# Shaping a minibinder for glycerol-3-phosphate dehydrogenase

The target is glycerol-3-phosphate dehydrogenase from Mycobacteriaceae.

Target sequence: MSEVLTEELKTEAVGTISGPNITPDIMDGQLTAIVIASNHPDVVKLGAVALHRPRLKVYASDDLVGVEFAGVFKNTIAVAMGIASGLDWPSNARSFLLTRGLAEITALGIALGARDDTFYGLAGIGDLFLTSTSPHSLNYRLGIELGRDGALSEIVARMPEVPEGINSVRGCCAIAEKVGLAMPLANTTLNILEGRASAKTLEQALVSPDAYGVDADAFC

Starting binder: HDDSLLAIAAALALIFDEFIKSHDDDYDSFHIRFVVKPNDDDDDLEEAASKLKVKARFHPHRHQ

All structures and shifts in binding described here come from computation, not experiment.

## The binder's first strand and its surroundings

Binder loop residue S29 hydrogen-bonds to target K74 and D127, while H31, in the first strand, grazes target I17 and S18. How does a mutant with S29L and H31R compare with the starting design?

Result: It is predicted to bind more weakly, so the starting design remains the reference, the best design so far and the parent of the next mutant. L29 trades its hydrogen bonds for contact with target L130 and T131. R31 forms a salt bridge with target E164 but approaches the target's positive K74. Lost bonds or charge repulsion could be responsible.

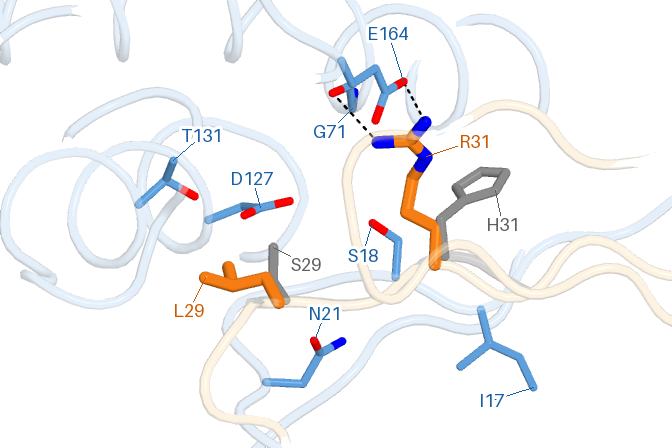
S29L and H31R near target S18, D127 and E164, with old side chains gray, new ones orange and target residues blue. Only one of the repeated predictions is pictured each time, with dashes for its possible hydrogen bonds; a bond that most other predictions lack is treated as absent in the text.

Binder L5, in the helix, rests against target L46. Binder F30 touches target N21 and I26, and its backbone bonds to N21. What follows from L5I and F30P?

Result: Predicted binding is far weaker. I5 keeps target L46 and adds D42, but P30 loses target I26 and the bond to N21. Binder S29 also loses its bond to target K74. Proline restricts the backbone and lacks an amide hydrogen, so it may distort the start of the strand.

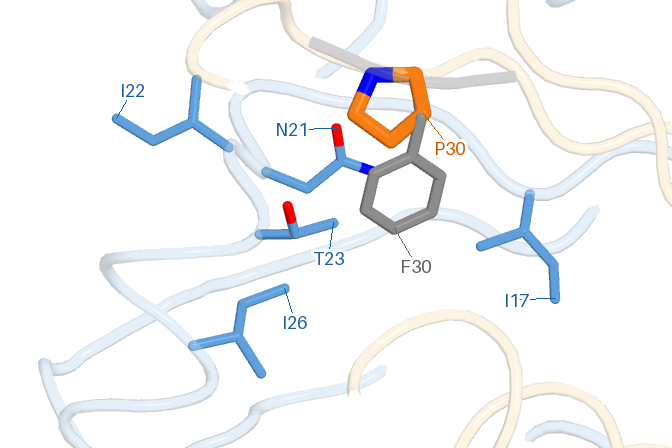
F30P beside target N21, T23 and I26.

Binder F30 reaches target I26, while binder I32 lies against target I17 and makes backbone bonds to T16 and I17. What if F30I and I32F swap their side chains?

Result: The mutant is expected to bind more weakly. I30 gains a backbone bond with target N21 but exchanges I26 for T23, and F32 loses the bond to target T16. With composition unchanged, the placement of each shape seems to matter.

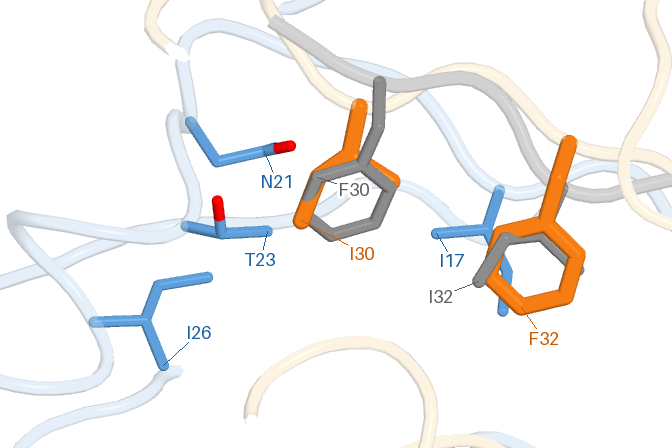
F30I and I32F with target I17, N21, T23 and I26.

The side chain of binder I32 meets target I17, and the backbone of binder V36 pairs with target A13. How do I32A and V36L fare?

Result: Weaker binding is predicted. Both positions keep their backbone pairing, but A32 loses the packing against target I17 and the bond to T16. Binder F30 shifts from target I26 to I17, perhaps filling space left by the small alanine.

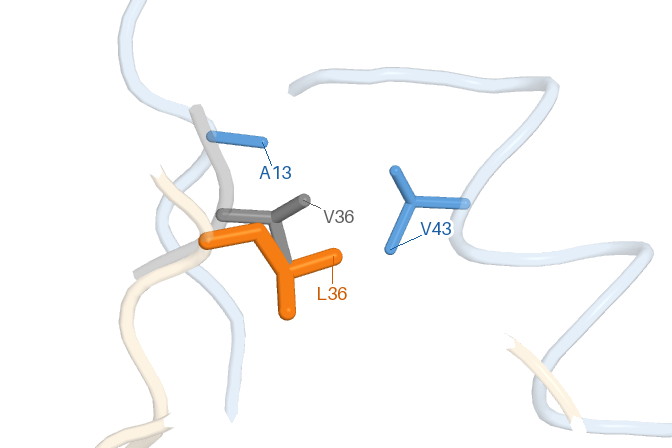
V36L near target A13 and V43.

## The helix and the middle of the strand

In the binder's helix, A13 touches target A50, and I20 sits against target T23, I26 and M27. Binder loop residue K37 forms a salt bridge with target E12. What do A13R, I20L and K37N do?

Result: This mutant is predicted to bind more tightly and becomes the reference. R13 bonds to the backbone of target A50 and extends along L51 and R53, despite R53's matching charge. L20 keeps the same partners. N37 gives up target E12, but binder K53 takes over the salt bridge, and binder P38 gains target A13 and H40. Arginine's reach may help, though no substitution is tested alone.

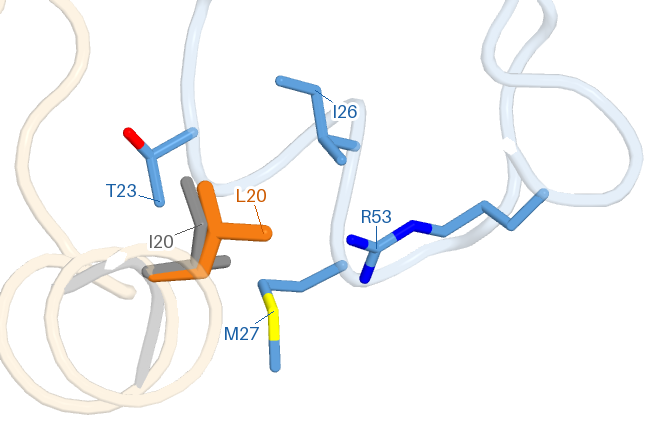
I20L with target T23, I26, M27 and R53.

Binder R13 lies along target A50, L51 and R53. Binder F34, midway along the strand, nestles among target G15, T16, I17, I36 and V43. What is the effect of R13Q and F34N?

Result: The mutant is predicted to bind far more weakly, with no reliable placement on the target from which to read contacts. Small, polar asparagine is probably a poor replacement for a ring in this hydrophobic site, although losing the arginine may also matter.

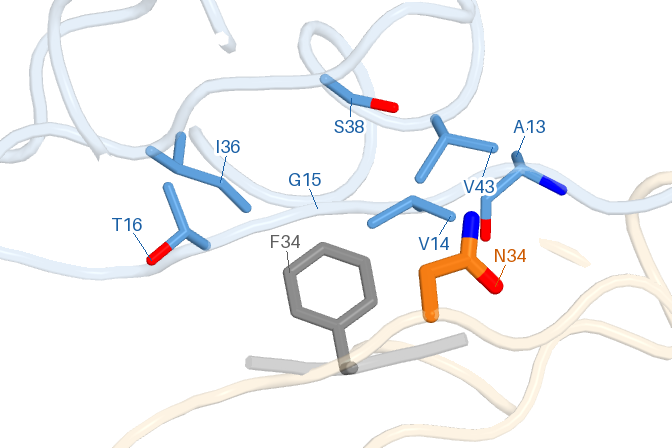
F34N, overlaid on the reference's pose, among target G15, T16, I36 and V43.

Binder L5 now touches target D42 and L46, F34 occupies the site by target I36 and V43, and V35 contacts target E12. What happens with L5Y, F34S and V35H?

Result: Computed binding is much weaker, and the bound arrangement is too uncertain to describe. This mutant shares with the previous one a small polar residue at binder position 34, which suggests that the site needs hydrophobic bulk.

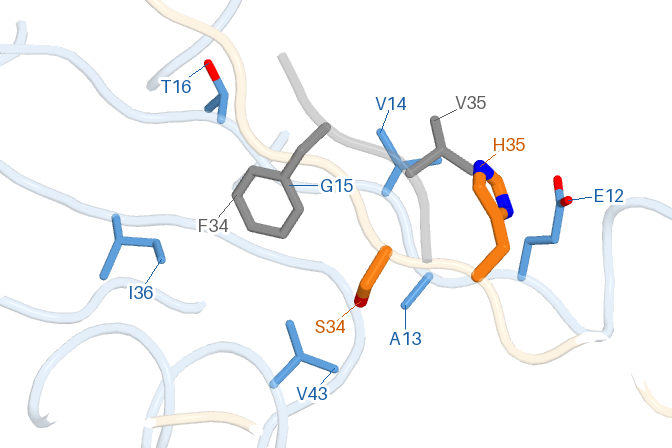
F34S and V35H, overlaid on the reference's pose, near target E12, G15, I36 and V43.

## The loops and the end of the strand

Binder D26 only brushes target I22, T23 and P24. Binder H59 is similarly loose against target N139 and E164, as is binder P60 against target E161. How do D26G, H59S and P60G affect binding?

Result: The prediction is tighter binding, and all three substitutions enter the reference. G26 makes a backbone bond with target T23. S59 hydrogen-bonds to target K74 and, through its backbone, to N139, while G60 makes only light contact. Glycine's flexibility may let the loops settle closer, but the individual contributions cannot be separated.

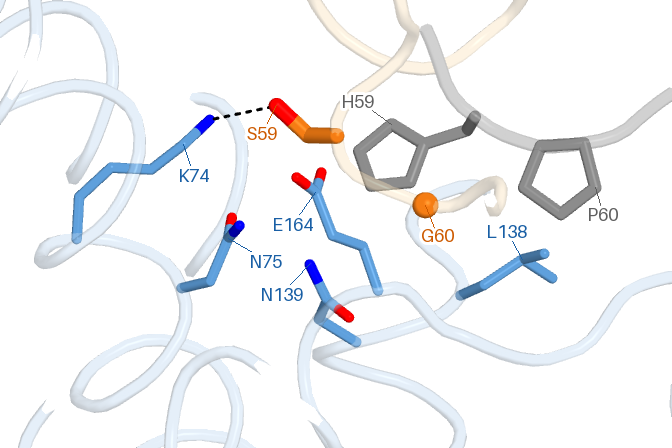
H59S and P60G near target K74, N139 and E164, with the earlier binder overlaid on the mutant's pose.

Binder V36 pairs with the backbone of target A13, and binder S59 bonds to target K74. What comes of V36Y and S59Y?

Result: The pair is modelled to bind more weakly. Y36 adds packing against target A13 and V43. Y59 gains bonds to target S18 and N75, but lies against K74 without bonding to it. Meanwhile binder H31 loses target S18 and G71, both now touched by Y59, so the tyrosine may be displacing useful contacts.

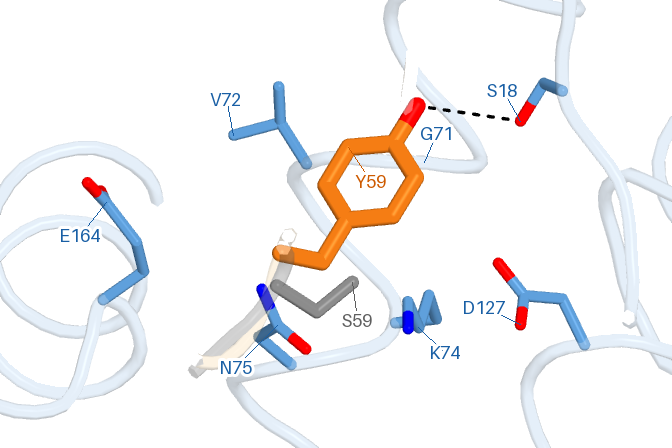
S59Y among target S18, G71, K74 and N75.

Binder V36 is backbone-paired with target A13, and binder N39 skims target K10 and T11. Which way do V36L and N39K move binding?

Result: Predicted binding weakens. L36 reaches target V43 and leans on A13, while K39 finds no lasting partner. In the helix, binder L6 loses target L46 and binder R13 loses target L51. A larger residue at position 36 might disturb its neighbours, but the contacts give no clear cause.

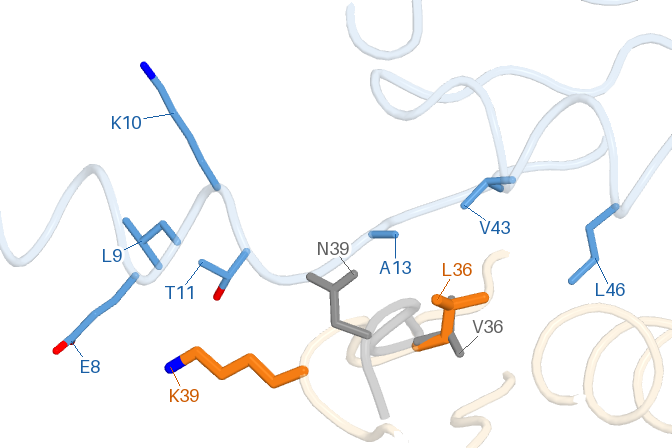
V36L and N39K near target K10, T11, A13 and V43.

## The strand's aromatic positions and the adjoining loops

Binder L5 contacts target D42 and L46, and binder F30 contacts target N21 and I26. How does a mutant with L5N and F30L behave?

Result: It is expected to bind more weakly. N5 retains only target L46. L30 keeps the backbone bond to target N21 but no longer packs against N21 or I26. Leucine may lack the ring's reach, and a polar residue in the helix could add to the cost.

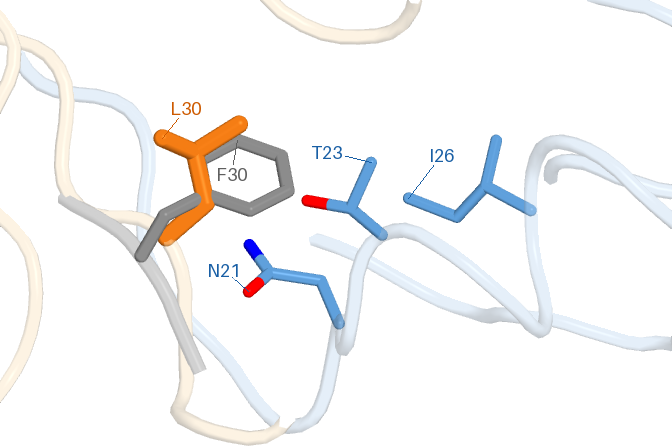
F30L beside target N21, T23 and I26.

In the reference, binder F34 fits against target G15, T16, I36 and V43, whereas binder R62 has no consistent partner. What do F34M and R62F change?

Result: Binding is computed to be weaker. M34 keeps target G15 and I36 but loses T16 and V43, F62 stays unengaged, and several helix contacts shift. Flexible methionine seems to fill the site less completely than a flat ring.

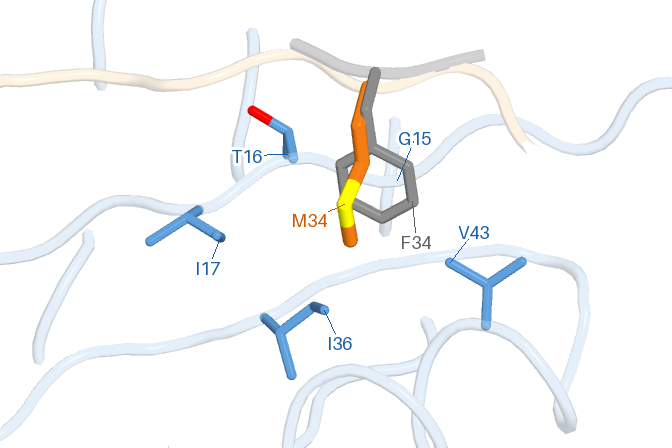
F34M with target G15, T16, I36 and V43.

Binder G26 bonds to the backbone of target T23, F30 touches target N21 and I26, and I32 rests on target I17. What about G26H, F30W and I32G together?

Result: This combination is predicted to bind more weakly. H26 loses the backbone bond. W30 hydrogen-bonds to target N21 and T23 but moves from I26 to I17, while G32 keeps only its backbone bonds. The new polar contacts apparently do not repay the lost packing and loop bond.

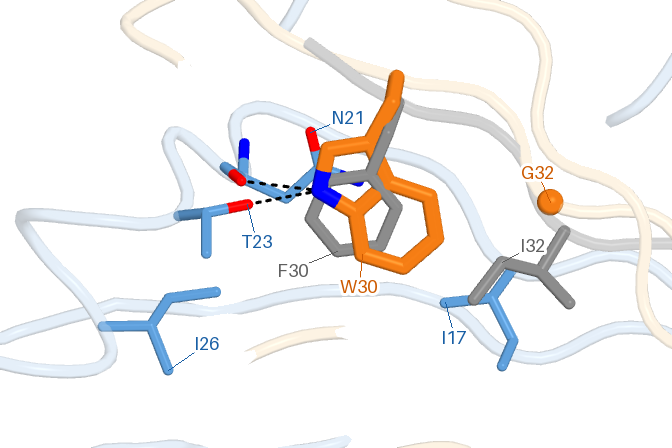
F30W and I32G near target I17, N21, T23 and I26.

Binder S29 hydrogen-bonds to target K74 and D127, and binder N39 lightly touches target K10 and T11. What do S29T and N39D bring?

Result: The mutant is predicted to bind more tightly and takes over as the reference. T29 keeps both bonds and adds packing against target P20, D127, L130 and T131. D39 stays peripheral, while binder H61 and R62 gain target E161 and E164, respectively. Threonine plausibly helps by adding a methyl group while keeping the hydroxyl that leucine lacks, though N39D may contribute.

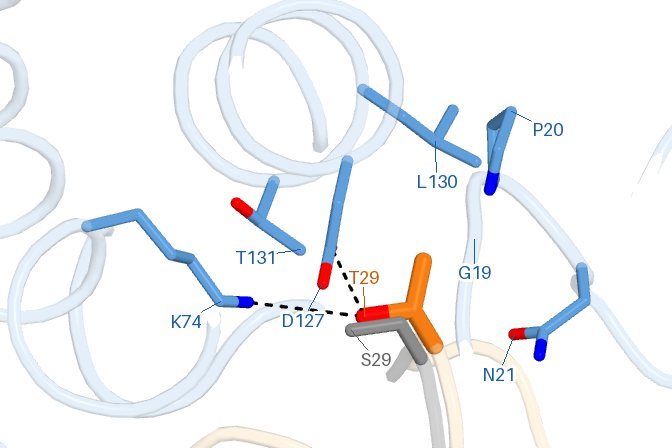
S29T among target P20, K74, D127, L130 and T131.

Binder F30 meets target N21 and I26, and F34 sits by target I36 and V43. Binder F58, in the second strand, grazes target T23. How do F30M, F34W and F58L compare with the reference?

Result: Far weaker binding is predicted. M30 loses target I26, and binder G26 loses its bond to target T23. W34 keeps the old partners and adds target I17, while L58 remains marginal. Tryptophan may crowd the site, but the contacts do not fully explain so large a drop.

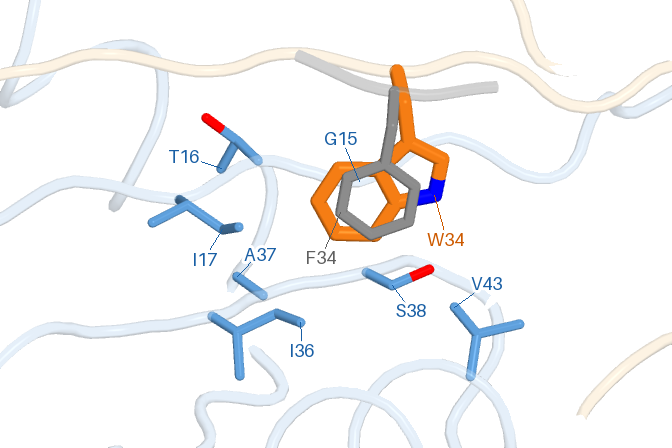
F34W with target G15, I17, I36 and V43.

## The whole interface

The best design carries A13R, I20L, D26G, S29T, K37N, N39D, H59S and P60G. It is predicted to bind far more tightly than the starting design, with a confidently modelled interface.

Final binder: HDDSLLAIAAALRLIFDEFLKSHDDGYDTFHIRFVVNPDDDDDDLEEAASKLKVKARFSGHRHQ

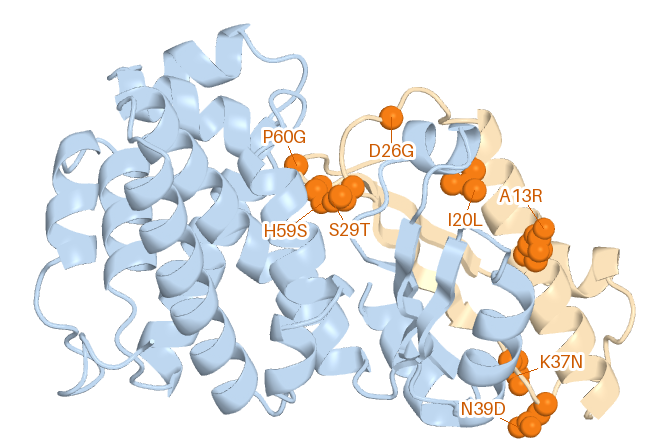
The final complex, with the target pale blue, the binder pale orange and side chains that differ from the start as orange spheres.

The predictions favor a binder strand that pairs with the backbone of target A13, G15 and I17 and carries well-fitted hydrophobic side chains. These are F30 against target I26, I32 against target I17, and F34 against target I36 and V43. Alongside it, the helix places R13 by target A50, F16 by target I34, L51 and L56, and L20 by target I26 and M27, while binder D17 forms a salt bridge with target R53.

In the binder's loops, the predictions favor small residues: glycine at 26 and 60 for backbone bonds to target T23 and E164, threonine at 29 for target K74 and D127, and serine at 59 for target K74.

They disfavor replacing binder F30 or F34, especially with proline at 30 or with a small polar residue or tryptophan at 34. Shrinking or enlarging binder I32, enlarging V36 and removing the hydroxyl at 29 also accompany weaker predicted binding, even when new contacts appear. Because every mutant combines substitutions, each of these preferences remains an inference.